Q: The target is a zinc-ribbon domain-containing protein from Pseudomonadaceae: MALIECHECKREISDQAKVCPGCGAKVRGEPKSYAWLWTILILLAGFVWYSTVTTKEQRQDQMAYELCLQDMKKFPGNPIVAGTCTMLRDKYKAKYHREP

The starting nanobody, numbered sequentially: QVKLEESGGGSVQAGGSLRLSCAASGHISDLYNMGWFRQVPGKEREGVARIVSGLDATWYADSVRDRFTISQDNAKNTVYLQMNSLKLEDTAIYYCTLFNIGADLPPEEALVWGQGTQVTVSS

Predicted complex (target, then binder):
């Protein structure tokens, strides 16, 4: 255990102390590691970016199917149109594991 | 107007290969379906293969599955049909088709057919 001087009251205190017991001044704060802050910021930025990209792609794939359903109303009974909508529905289910 | 330019047809011996191409030009929507139908004279047209633009979504008729492969060059709005292990029953006129998905177009312009290309397989 080493002793250091408090910069406020000049009293001798432990080098492990965070606050001076005599004056209440903050003597030694925890070292502010910028590494964990940068790590958190990088993870948050990565999460936001990933979520934004995947949500946009899913909305686009949903819209493609919905446009195809509108086309089925314009071309009732057309096998090319119905087949196209089935292809889009099946691809959506395989990719997102749910119905569009 | 959408225009389809077909190429690659011809004659080949059974067991051989051909590659059909279909290039689309004109007002094409961002989302479209391209593919081939074939017709033997005196019979109904049958679907062969289809692909949706920009998606990895393909469909093949059971009679051609594992022998034919459809692929797309999105930069050129061109689809290719690689026909391998050709059989006598593959002899037909092959028509390229394009369907504009979600387009505000008259029916005749939303679904377009090519002029057809003859494929003949001989023994």

A: All structures and effects on binding here come from computation, not experiment.

Q: What does N33L/F99L/G102D/L111I do to the nanobody?

A: It ranks far worse, with no reliable pose. In the starting design, N33 hydrogen-bonds to target T84, while CDR3's F99 and L111 cover target F75, V81 and I80. Binder G102's backbone bonds to target D71, so an aspartate there may be repelled.

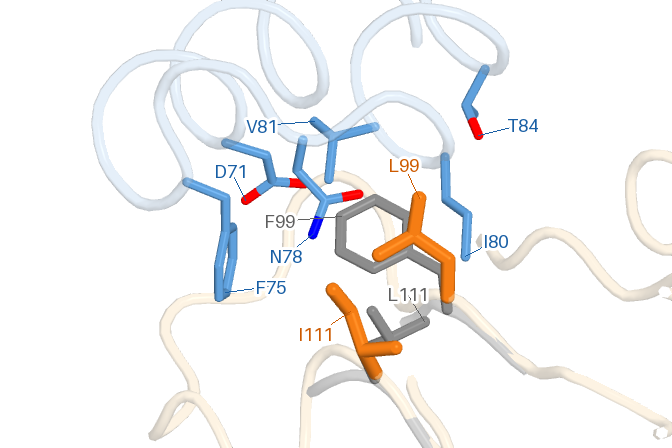
F99L/L111I overlaid on the earlier pose near target F75, I80 and V81, with old side chains gray, new ones orange and the target blue. Throughout, dashed lines are the polar contacts of just the one model drawn; a bond that most other predictions lack is treated as absent in the text.

Q: And just F99I/L111I?

A: Computed binding goes down, and the pose is uncertain. Both side chains remain hydrophobic, but isoleucine may not reach across target D71, F75 and V81 as the phenylalanine ring does.

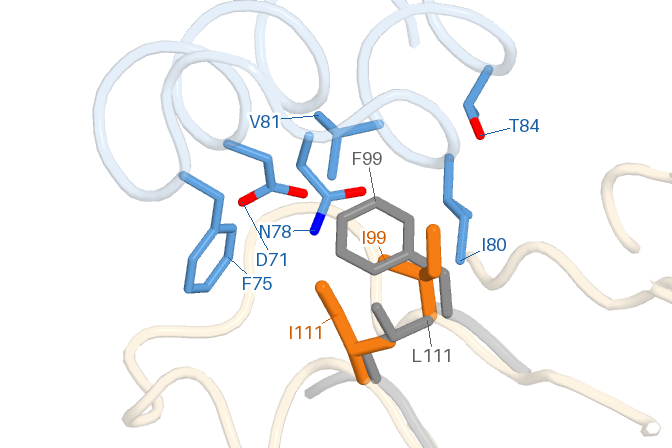
F99I/L111I beside target F75, I80 and V81.

Q: What about D56Y/I101W?

A: A predicted loss, without a dependable pose. In the reference, CDR2's D56 makes a backbone hydrogen bond to target K91, and CDR3's I101 nestles against target L67, C68 and T84, where tryptophan may be too bulky.

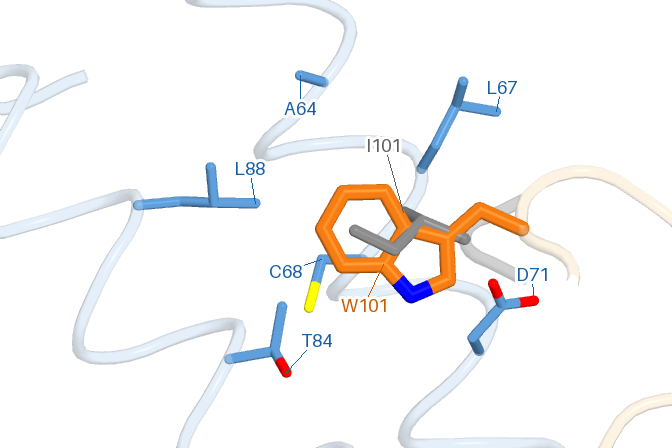
I101W with target L67, C68 and T84.

Q: How does L31I/I101R fare?

A: It ranks worse and cannot be placed with confidence. CDR1's L31 normally touches target A64. Its replacement is conservative, whereas arginine brings charge to a largely nonpolar contact, plausibly the greater cost.

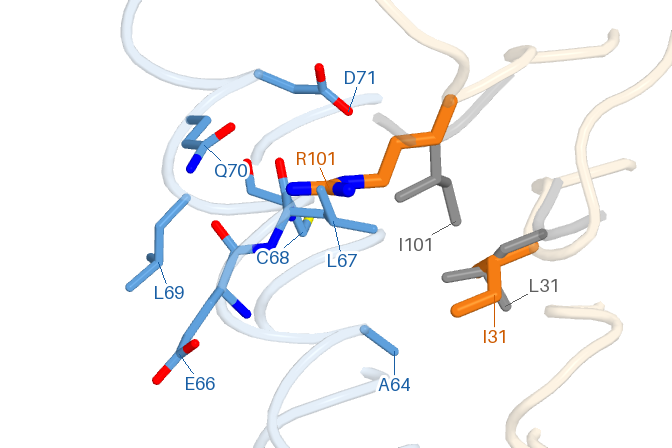
L31I/I101R overlaid on the earlier pose near target A64, L67 and C68.

Q: What happens with I101D/G102I?

A: Computed binding drops sharply, and no clear pose emerges. Aspartate removes a hydrophobic side chain near the target's acidic D71, and a branched residue replacing glycine could distort the backbone that bonds to it.

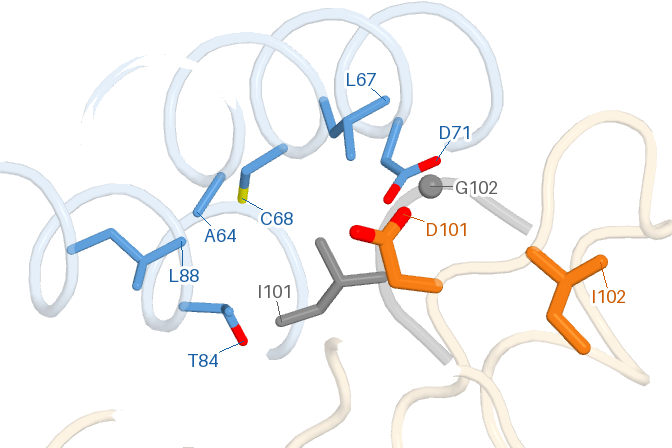
I101D/G102I overlaid on the earlier pose near target L67, C68 and D71.

Q: And R50F/F99E/I101H/G102R?

A: A large predicted loss, with the pose unresolved. CDR2's R50, which lies against target M87, changes along with three CDR3 contacts. Glutamate at 99 seems ill suited beside target D71 and V81, though no single cause can be separated.

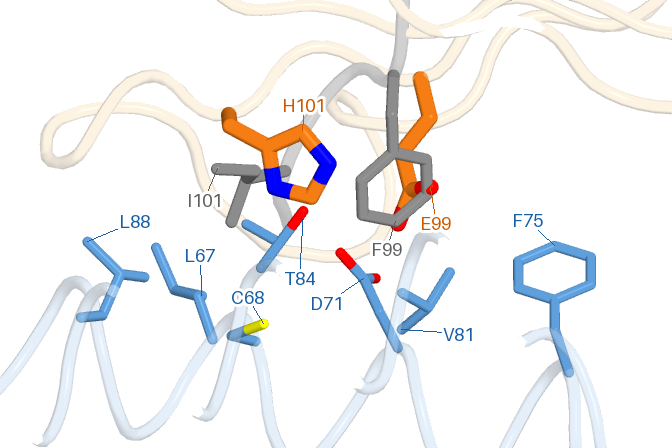
F99E/I101H with target L67, D71, F75 and V81.

Q: What does A57F/T58I/F99Y/L111W give?

A: It ranks better and becomes the reference. In CDR2, A57 touched only target K91; F57 also reaches D61, L88 and K95. Binder I58 gains a backbone hydrogen bond to K91 as binder D56 loses its own.

In CDR3, Y99 hydrogen-bonds to target D71, giving up F75 but adding I80 and T84. W111 extends from target I80 to F75, N78 and V81. The larger aromatics probably cover the helical surface more fully, but the credit is shared.

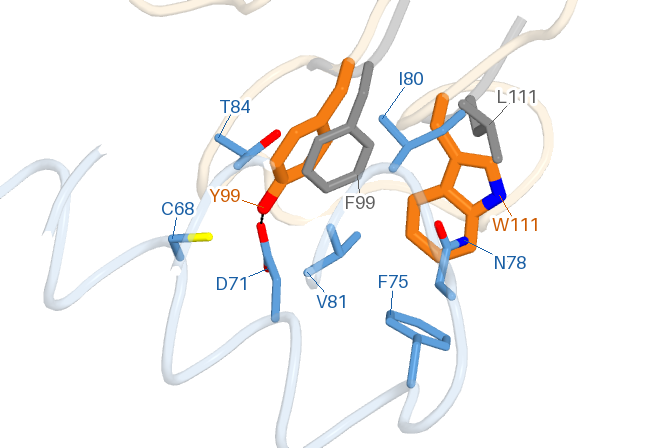
F99Y/L111W against target D71, F75, N78 and I80.

Q: What about V52T/Y99W/G102A/V112L?

A: This ranks far worse and has no trustworthy pose. Tryptophan lacks the hydroxyl that likely links Y99 to target D71, and threonine adds polarity where binder V52 meets target M87. The glycine is lost too.

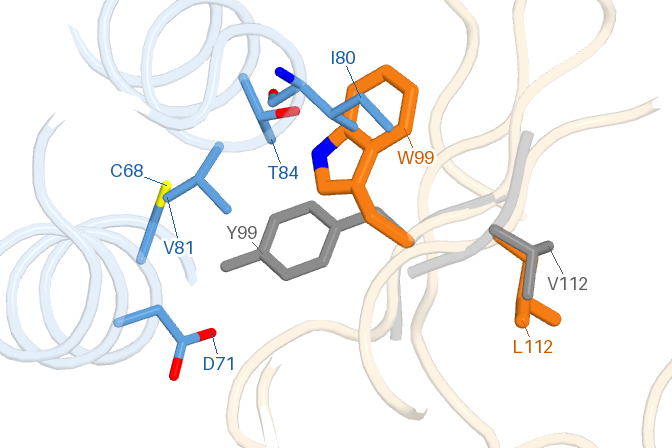
Y99W/V112L overlaid on the earlier pose near target D71, I80 and V81.

Q: And I58T/A110Y?

A: Computed binding goes down. Binder Y110 gains contacts with target D71 and F75 and a hydrogen bond to K74, where alanine had nothing steady. However, T58 loses the backbone bond to target K91, and binder N33 sits less closely against T84, which may outweigh those additions.

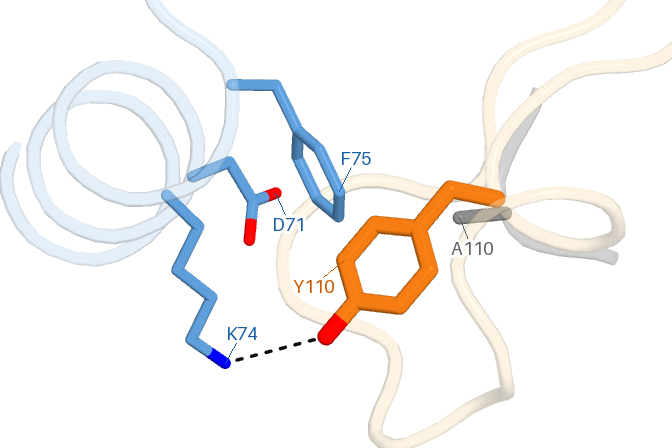
A110Y beside target D71, K74 and F75.

Q: How does L31V/N33Y/V52F/F57E do?

A: The predicted loss is large, and the pose is unreliable. Glutamate might seem suited to target K91 and K95, but it removes the ring covering L88 and approaches acidic D61. Bulkier residues at binder 33 and 52 could also crowd target T84 and M87.

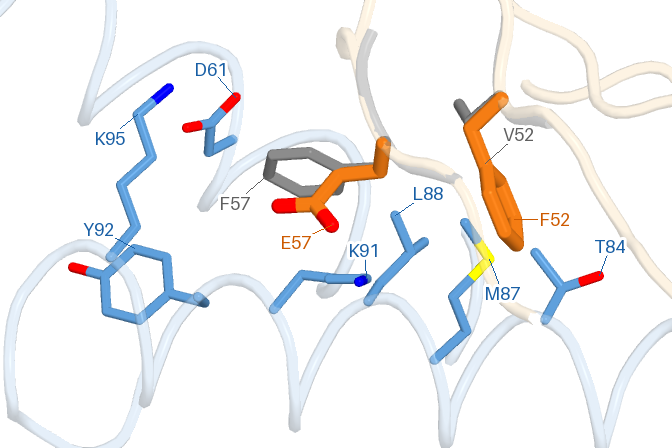
V52F/F57E overlaid on the earlier pose near target M87, L88 and K91.

Q: What of F57I/I58P?

A: It ranks worse. Binder I57 keeps only target K91, and proline, which has no backbone NH, makes no lasting contact. Binder F37 and R50 also lose target P79 and G83, suggesting a wider shift.

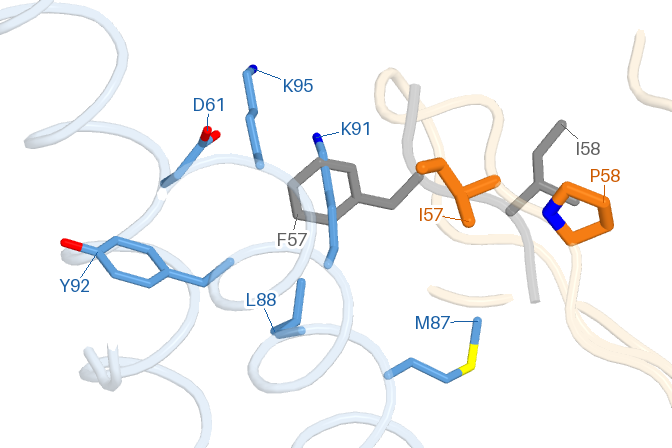
F57I/I58P with target D61, L88, K91 and K95.

Q: And L55N/F57Y/T97W/G102K?

A: Computed binding falls steeply, leaving no convincing pose. Binder L55 only grazed the target, and tyrosine preserves the ring at 57. Tryptophan may overfill the space between binder T97 and target I80, or lysine may disturb the glycine's backbone bond.

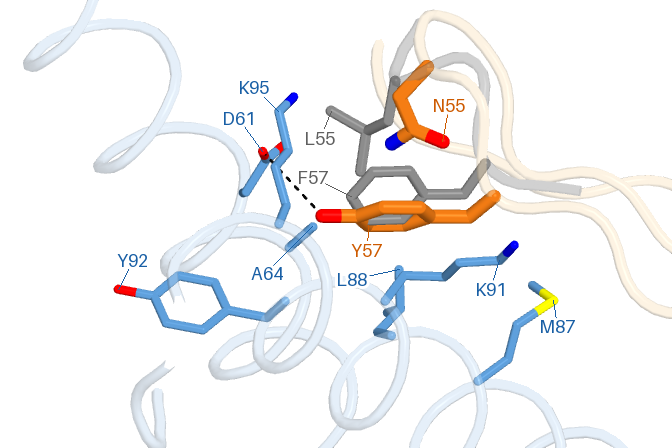
L55N/F57Y near target D61, L88 and K91.

Q: What does L31D/L55I/I58F/N100G do?

A: It ranks far worse, with its placement uncertain. Aspartate puts charge against target A64. Binder N100 hardly contacts the target, but glycine there could loosen CDR3.

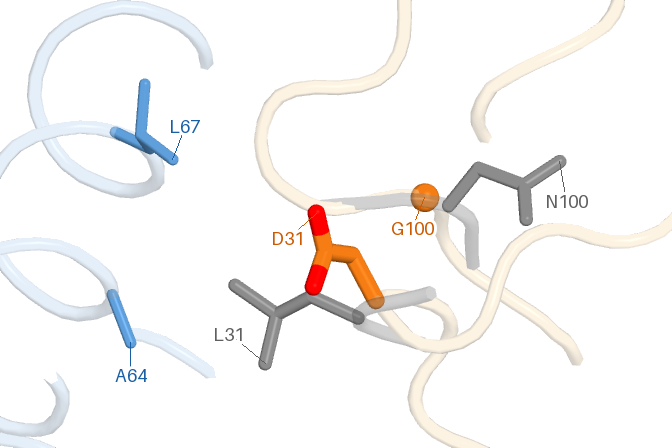
L31D/N100G overlaid on the earlier pose near target A64 and L67.

Q: What about N33S/A110Y?

A: A predicted gain, and this is carried forward. The smaller S33 keeps the hydrogen bond to target T84, and Y110 again engages D71, K74 and F75. Binder R50 now reaches T84, and Y99 reaches C68. Serine may permit a closer fit, though this variant also differs from the earlier Y110 one in retaining I58.

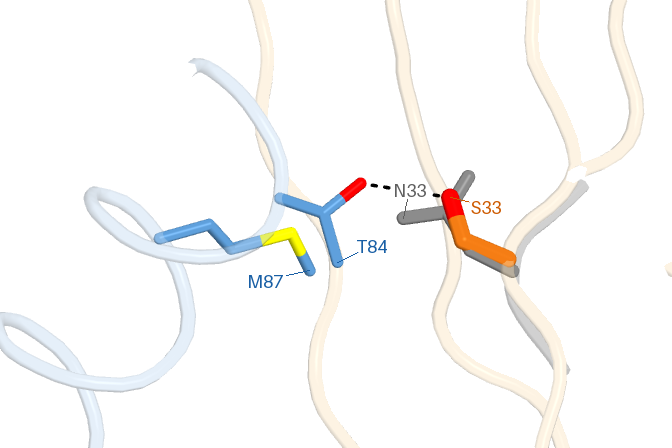
N33S beside target T84 and M87.

Q: And Y99W/I101T?

A: Computed binding goes down heavily, with no settled pose. Both reference residues touch target C68 and T84. Tryptophan may fit poorly and forfeit the D71 bond, while threonine offers less hydrophobic surface.

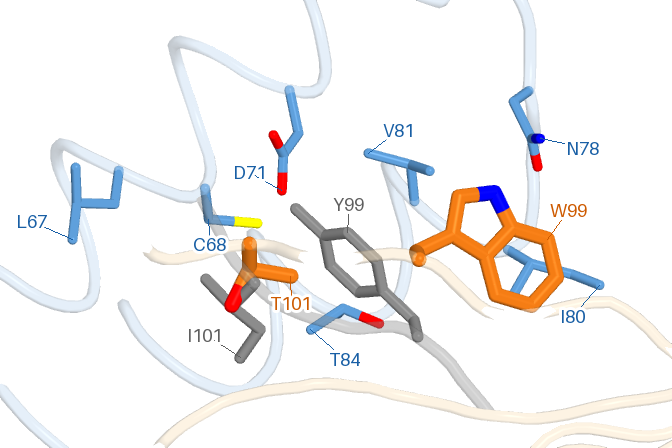
Y99W/I101T with target L67, C68, D71 and T84.

Q: How does I58T/Y110V fare?

A: It ranks better and is the new reference. This time T58 retains the backbone bond to target K91, so that bond does not require isoleucine. V110 keeps target F75 but loses D71 and K74, and binder S33 sits less snugly on T84. These contacts do not explain the gain.

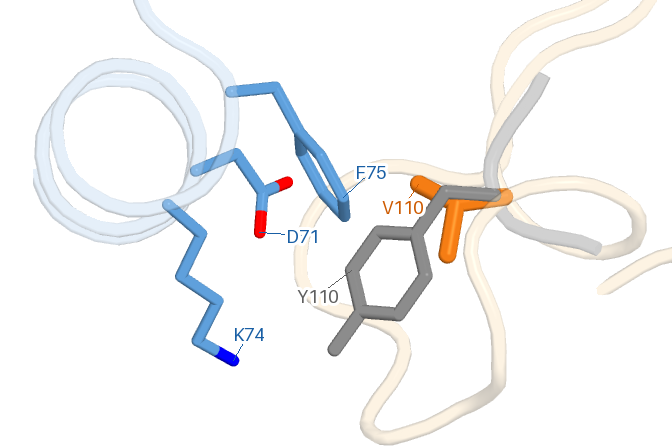
Y110V near target D71, K74 and F75.

Q: What happens with F57V/I101M?

A: A predicted loss. Binder V57 touches target M87 and K91 but gives up D61, L88 and K95. M101 trades target L67, C68 and T84 for A64, and binder V52 loses L88. Shape appears to matter as well as hydrophobicity.

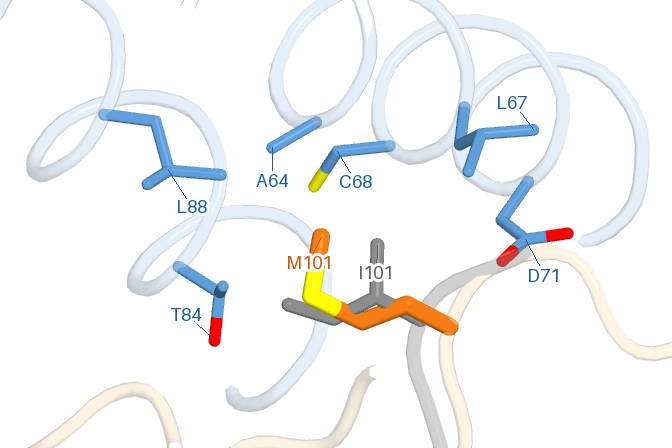
I101M with target A64, L67, C68 and T84.

Q: And R50H/P107Y?

A: It ranks far worse. Binder R50 spanned target G83, T84 and M87, hydrogen-bonding to G83's backbone; the shorter histidine keeps only M87. Binder S33 also loses its bond to T84. Y107 touches target F75 as proline did, though it may alter the loop's shape.

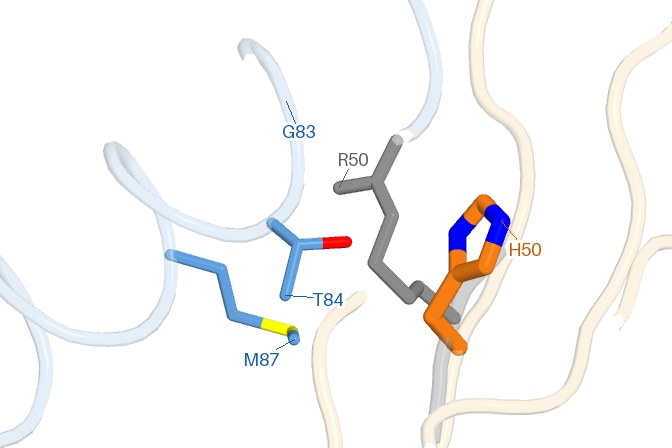
R50H beside target G83, T84 and M87.

Q: What does R50Q/T58D/W111F/V112I give?

A: Computed binding goes far down. Binder D58 adds a salt bridge to target K91, F111 keeps tryptophan's contacts and adds V81, and I112 stays clear of the target. But Q50 replaces arginine's broad contact with a hydrogen bond to T84, while binder S33, V52 and Y99 lose their links to T84, L88 and C68. Losing arginine's reach is a plausible cause.

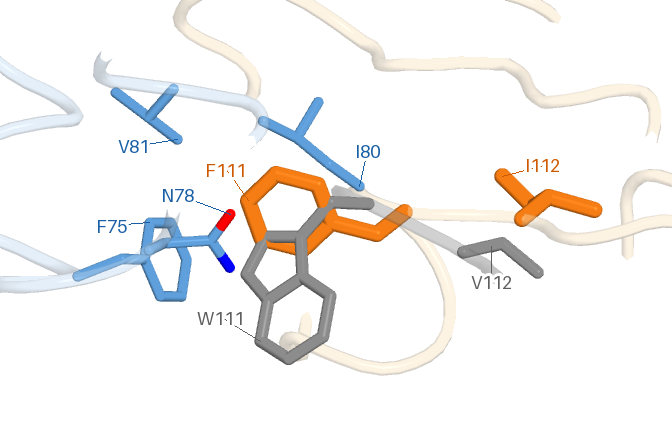
W111F/V112I near target F75, N78, I80 and V81.

Q: Which design is best overall?

A: The reference from step 16, which ranks far better than the start and has a confidently predicted interface. It carries N33S/A57F/F99Y/A110V/L111W: QVKLEESGGGSVQAGGSLRLSCAASGHISDLYSMGWFRQVPGKEREGVARIVSGLDFTWYADSVRDRFTISQDNAKNTVYLQMNSLKLEDTAIYYCTLYNIGADLPPEEVWVWGQGTQVTVSS

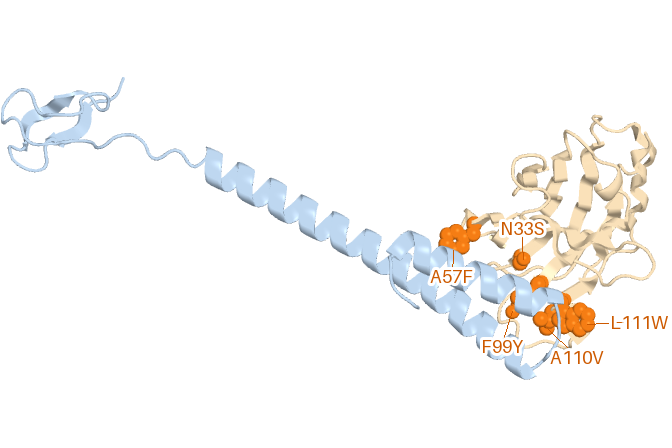
The final complex, with the target pale blue, the binder pale orange and side chains that differ from the start as orange spheres.

Q: What does this target want from a binder?

A: The predictions favor hydrophobic coverage of its helices, secured by a few hydrogen bonds. In CDR3, that means tyrosine at 99 bonding to target D71, isoleucine at 101 against L67 and C68, and glycine at 102 offering its backbone to D71. Binder P107, V110 and a large aromatic at 111 cover target F75, while W111 joins framework F37 and W113 around I80.

In the other loops, they favor a small polar residue at 33 for target T84, arginine at 50 reaching G83, V52 and W59 against M87, and phenylalanine at 57 across L88 and K91.

They argue against replacing binder R50, I101 or G102, shrinking the rings at 57 and 99, using tryptophan at 99, or putting charge on nonpolar contacts. Since mutations always came in groups, these preferences are inferences, and an extra hydrogen bond or salt bridge does not guarantee a predicted gain.